Shaping a minibinder against tropinone reductase I

A tryptophan sits in a loop of tropinone reductase I, offering a broad aromatic face for a binder to lean on. Close by lie a largely hydrophobic helix carrying a glutamate, and a strand of aliphatic residues. A 75-residue minibinder was mutated against this site, with each mutant made from the best design so far, the incumbent, and compared with it. All structures and binding effects here were computed, not measured.

Target sequence: MAQEGNGNSSRCSSHNGDNGNRWSLQGMTALVTGGTKGIGHAVVEELARLGATVYTCSRNEAEINECLKDWKSKGFRVAGSACDVSSKSEREKLMFAVSSVFHGKLNILVSLTRP

Starting binder: QDLDVVYVKPLRAPDGGRVEAWLLIARDEDGELFVLVVFNPRDNEPLVVTILRDDREIRFLVRYEDGEFNVRRVR

The starting binder laid its strands across the site. Its V6 and Y7 rested on target W23, and Y7 also hydrogen-bonded to target E46. Binder L11, A21 and F39 gathered around target I39 on the helix, while binder V35 and V37 reached target I108 and V110 on the strand.

Applied to this binder, Y7H/V19P/L52W was predicted to benefit binding, and it became the incumbent. Binder H7, on the first strand, kept the tyrosine's contacts with target W23 and L50 and its hydrogen bond to E46, though it no longer lay against that glutamate. Histidine offers both a flat ring and a polar group, which suits this mixed patch. Binder W52 only grazed target L109, as the leucine had, and loop position 19 stayed clear. Binder V35 picked up target L47, but no single mutation can take the credit.

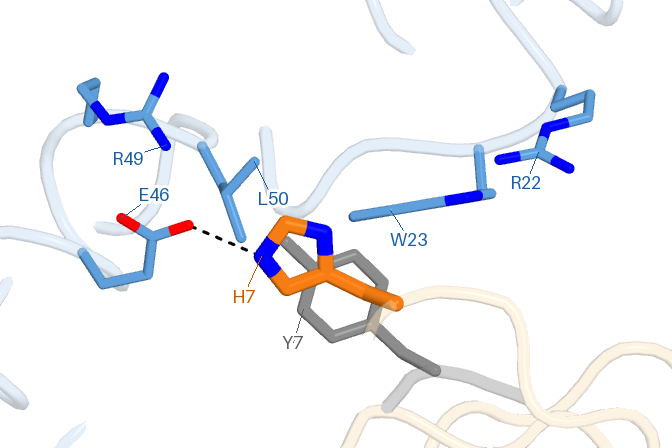
Y7H near target W23, E46 and L50, with the old side chain gray, the new one orange and target residues blue. Throughout, dashed lines are the polar contacts of just the one model drawn; the description keeps to bonds found in a majority of the models.

Scoring placed F39W/N70S above the incumbent in predicted binding, so it was carried forward. Binder W39, on the third strand, kept target I39 but lost L112, and position 70 made no steady contact. The larger change came elsewhere: binder W52 settled against target L106, N107 and I108, while binder R53 lost a hydrogen bond to the N107 backbone. Better seating of that large ring may explain the gain.

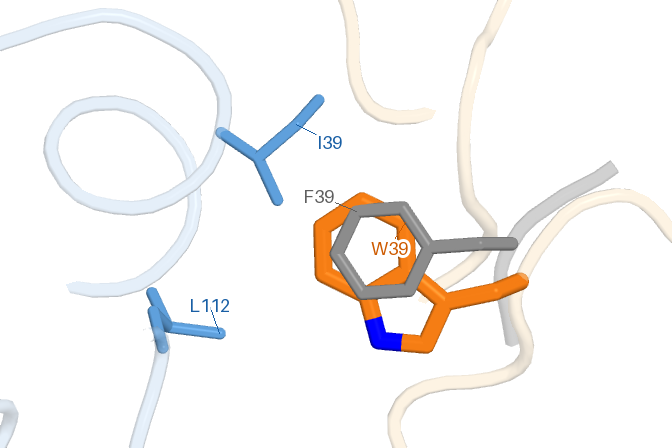
F39W beside target I39 and L112.

Following L23Q/D30V/R53E, the modelled complex was far less stable, and the mutant was dropped. No reliable binding geometry emerged. Binder L23, on the second strand, had lain against target V43, E46 and L47, so a polar amide there is a plausible culprit. Binder D30 had made no steady contact and R53 only faint ones.

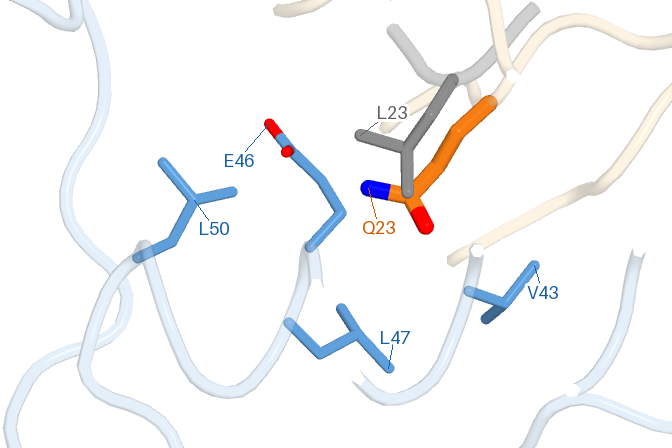
L23Q with target V43, E46, L47 and L50.

Next came K9H/L23R/I25K/L33F, and predicted binding worsened sharply. The binder could not be placed with confidence. Its K9 had touched target E46, L23 the helix, I25 target W23 and L25, and L33 target W23. Charges at 23 and 25 would probably be costly to bury against such greasy surfaces.

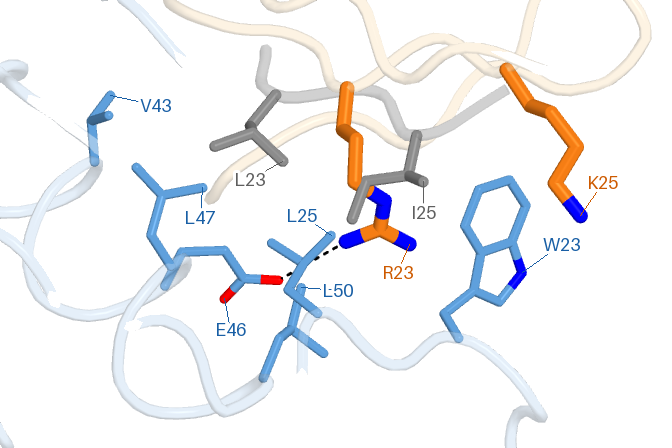
L23R and I25K amid target W23, L25, V43, E46, L47 and L50.

The L11Y/R12A/L33I variant seemed a much weaker binder in the model. Binder Y11 kept the leucine's contacts with target I39 and A42, and A12 gave up only a glancing touch. Binder I33, however, lost target W23, perhaps because its branched shape fitted less well than leucine. Other packing loosened too, and a new salt bridge from binder K9 to target E46 did not compensate.

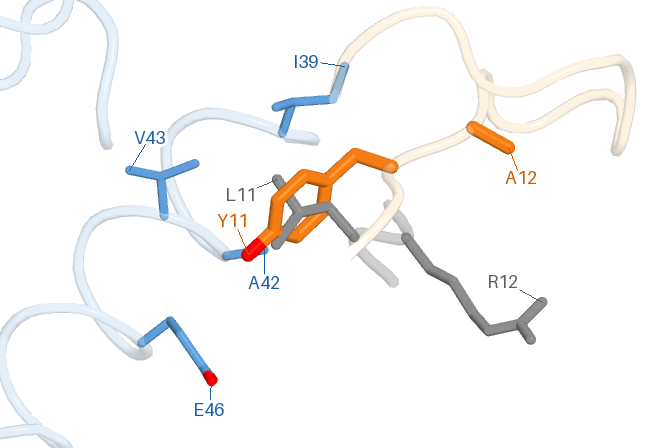
L11Y and R12A near target I39, A42, V43 and E46.

R27Q/D30P was predicted to be strongly detrimental. Binder R27, on the second strand, had hydrogen-bonded to target N21, whereas the shorter glutamine merely brushed W23. Binder P30 made no contact, though proline could have constrained its loop. The binder shifted, its I25 leaving target W23 and its W52 leaving N107 and I108.

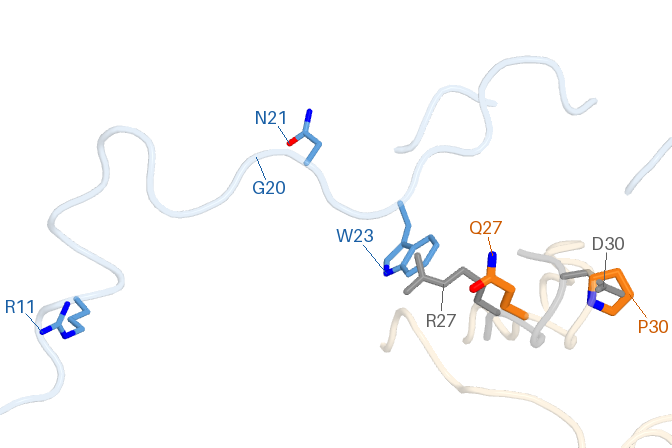
R27Q and D30P with target R11, G20, N21 and W23.

V35A/W52L fell far below the incumbent in computed binding. Binder A35 hardly reached target L47 and I108, which valine had covered. Binder L52 held only target L109, where tryptophan had spanned L106 through L109. The binder moved, and its D54 lost its hydrogen bonds to target N107. Both mutations removed hydrophobic bulk, which probably left this side of the interface underfilled.

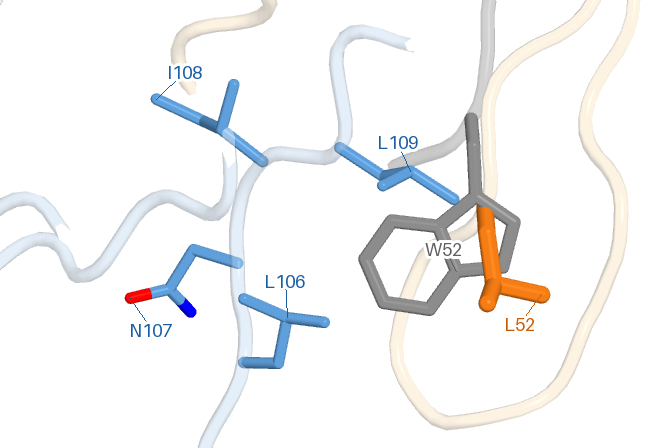
W52L against target L106, N107, I108 and L109.

With K9R/L33K/R53L/D54Y, the predicted complex was much less stable. Binder R9 formed a salt bridge with target E46 but sat near the like charge of R49. Binder K33 traded target W23 for hydrogen bonds to the R22 and S24 backbone. Binder L53 and Y54 only skimmed the surface, and the aspartate's bonds to target N107 vanished. In the shifted pose, binder W52 lost most of its footing, which the new polar contacts apparently could not replace.

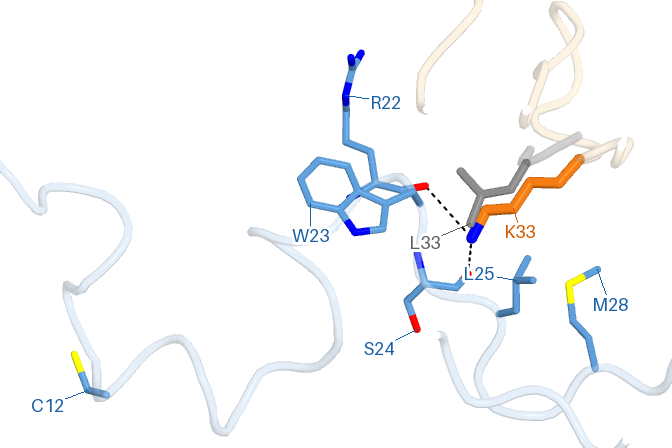
L33K near target C12, R22, W23, S24, L25 and M28.

Then came A13Q/E32W/L33E, and expected binding dropped steeply, with no dependable pose. Binder A13 and E32 had made no steady contact. That points tentatively to L33E, which put a carboxylate where leucine had rested on target W23.

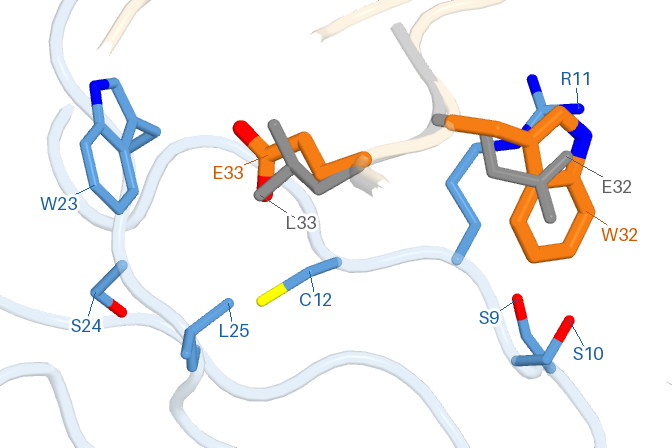
L33E and E32W, laid onto the earlier design's pose, near target S9 to C12 and W23 to L25.

Modelled on the target, L23F/D30A/D54E looked far weaker. Binder F23 kept the leucine's helix contacts and added target L50, but the pose shifted and binder W52 lost target N107 and I108. Binder E54 made neither the backbone nor the other hydrogen bonding that D54 had made to target N107, and A30 stayed clear. The larger ring or the longer acid may have unsettled the fit.

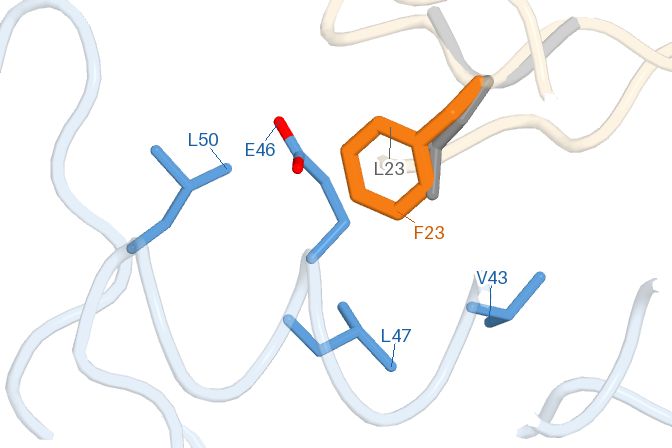
L23F against target V43, E46, L47 and L50.

L33A/R53K was predicted to harm binding greatly. Binder A33 no longer reached target W23, while K53, like the arginine, barely met the target. Binder R27 moved onto that tryptophan, and W52 lost target N107. Since the change at 53 was conservative, the missing leucine is the likelier cause.

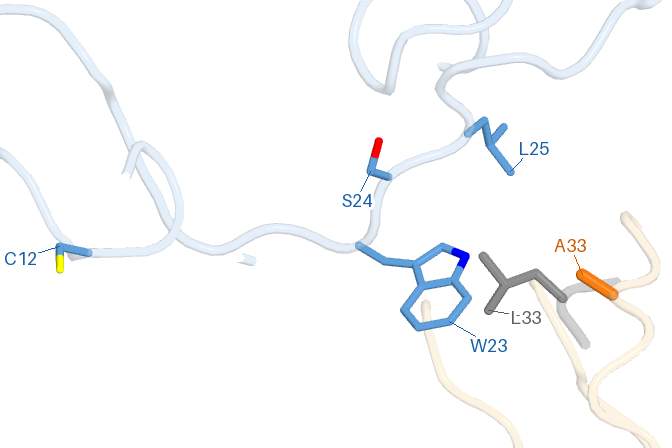
L33A beside target C12, W23, S24 and L25.

The calculation ranked H7Y/D30N/W39F far below the incumbent. It restored the binder's original residues at 7 and 39, and both kept their target partners, with Y7 again lying against E46. Binder N30 touched nothing steadily. Yet the pose shifted, costing binder V35 its contact with target L47 and W52 those with L106 and N107. These rings may influence how the whole sheet sits.

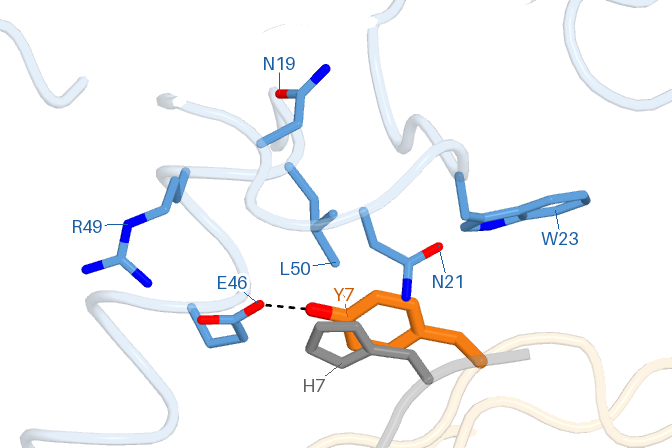
H7Y among target N19, N21, W23, E46, R49 and L50.

After E32I/V48E, the computed complex lost much of its stability. Neither binder position had touched the target steadily, and afterwards I32 only grazed target N6. Binder W52 nonetheless lost target L106, N107 and I108. Contacts at the mutated sites do not explain this result.

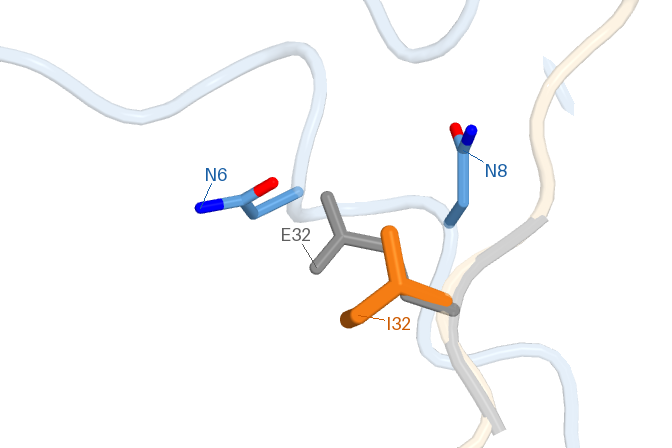
E32I near target N6 and N8, with the old binder laid onto the new pose.

V6G/R53I followed, and predicted binding was much worse. Binder G6 all but lost target W23, and glycine also tends to destabilize strands. Binder I53 lost the arginine's faint contacts. The binder slid, its D4 gaining a salt bridge to target R22 while its W52 again left L106, N107 and I108.

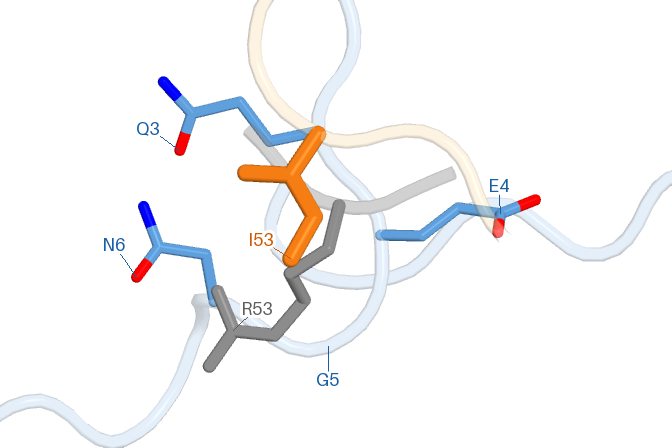
R53I with target Q3, E4, G5 and N6, the old binder laid onto the new pose.

In the model, K9E/L11A/R53Y appeared far weaker and found no convincing position. Binder E9 would bring a negative charge beside target E46, where lysine had lain, and A11 would remove most of the side chain covering target I39 and A42. Either could hurt, and the role of binder Y53 is unresolved.

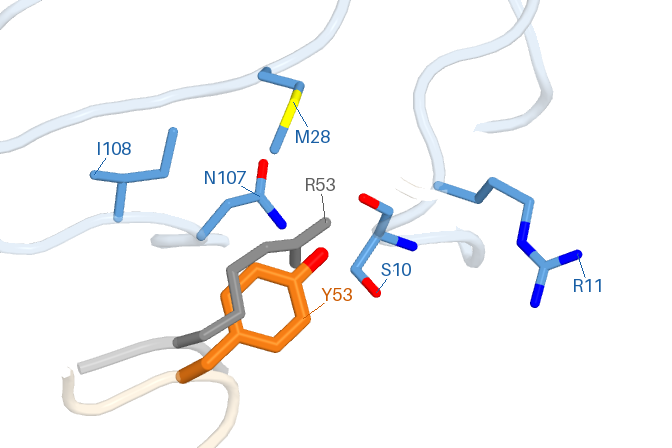
R53Y, laid onto the earlier design's pose, near target S10, R11, M28, N107 and I108.

L23H/R27N/R53L was expected to be very damaging to binding, and its placement was uncertain. Binder H23 put a polar ring where leucine had met target V43 and L47, and N27 was probably too short for the arginine's bond to target N21. Binder L53 replaced a residue with only marginal contacts.

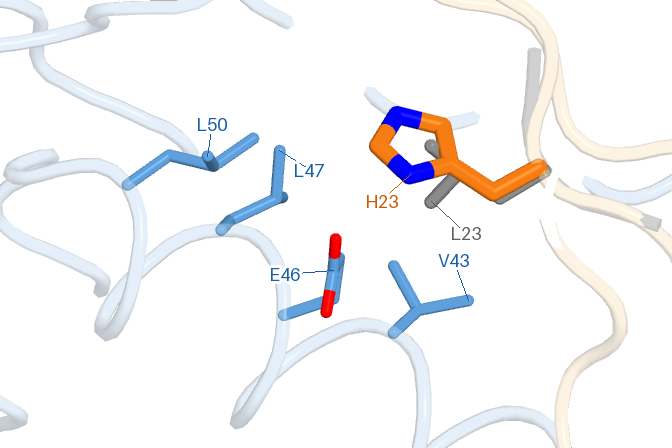
L23H with target V43, E46, L47 and L50.

A13H/E32Y/R53T scored far beneath the incumbent in predicted binding, again without a trustworthy pose. Binder A13 and E32 had stood clear of the target, and R53 had only brushed target M28, N107 and I108. The earlier contacts offer little explanation.

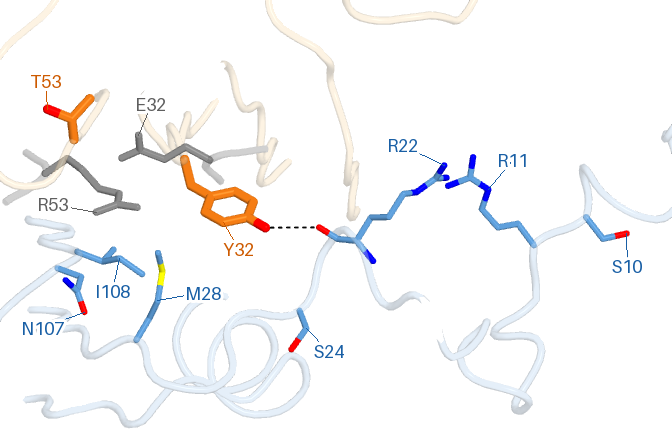
R53T and E32Y near target S10, R11, R22, S24, M28, N107 and I108.

Following G17D/V37L/P41A/D55G, the modelled complex was more stable, and this mutant became the incumbent. On the binder's third strand, V37 had scarcely reached target V43 and V110, whereas the longer leucine pressed against L112. Binder W39 regained target L112, and I25 moved from target L25 to L50, while binder L11 lost target A42 and L23 lost V43. Better coverage of target L112 may have helped, although the three loop mutations, none in steady contact, could also have contributed.

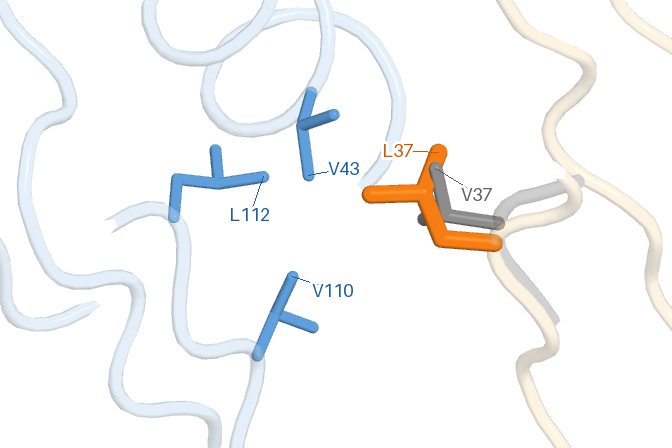
V37L with target V43, V110 and L112.

Next came E20F/L37M, and predicted binding held about level, so the incumbent stayed. Binder F20 lay against target I39, which glutamate had only grazed. Binder M37 exchanged target L112 for V43 and V110, and I25 swung back from target L50 to L25. One set of hydrophobic contacts seems to have been traded for a comparable one.

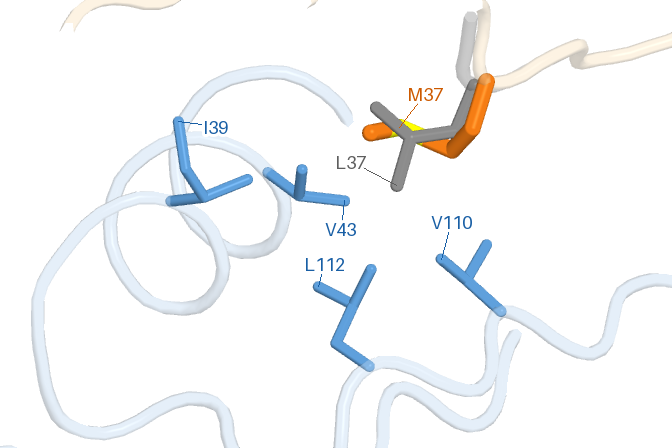
L37M among target I39, V43, V110 and L112.

The best design overall carried Y7H/G17D/V19P/V37L/F39W/P41A/L52W/D55G/N70S. It was predicted to bind far better than the start, with a confidently modelled interface.

Final binder: QDLDVVHVKPLRAPDGDRPEAWLLIARDEDGELFVLLVWNARDNEPLVVTIWRDGREIRFLVRYEDGEFSVRRVR

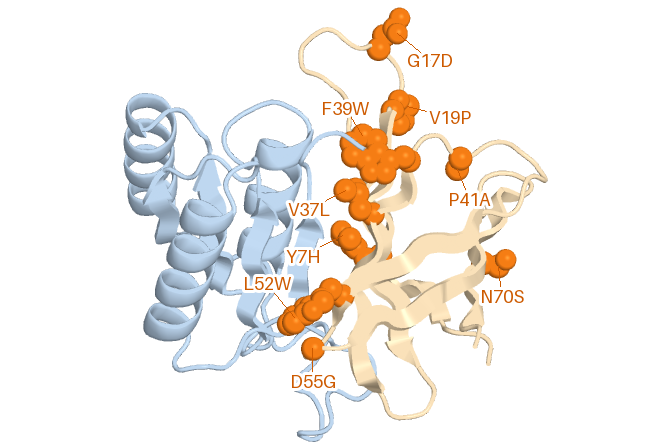
The final complex, with the target pale blue, the binder pale orange and side chains that differ from the start as orange spheres.

The predictions favor a broad hydrophobic sheet with a few well-placed polar groups, though mutations always came in sets, so individual preferences are inferred. Target W23 is best surrounded by binder V6, H7, I25 and L33, with the histidine also hydrogen-bonding to target E46. Along the helix, the models favor lysine at binder position 9 beside target E46, leucines at 11 and 23, and tryptophan at 39 over target I39 and L112. Binder V35 bridges target L47 and I108, and position 37 suits leucine, or methionine when paired with F20. At the edge of the target strand, they favor a large ring at binder position 52, spanning target L106 to L109, and aspartate at 54 to hydrogen-bond with target N107.

The predictions argue against shrinking these hydrophobic side chains, putting charge at binder positions 23, 25 or 33, or giving up packing for a salt bridge. Every mutant that replaced binder L23 or L33 fared far worse, as did those replacing R27, D30, E32 or R53, so even residues with little contact deserve caution.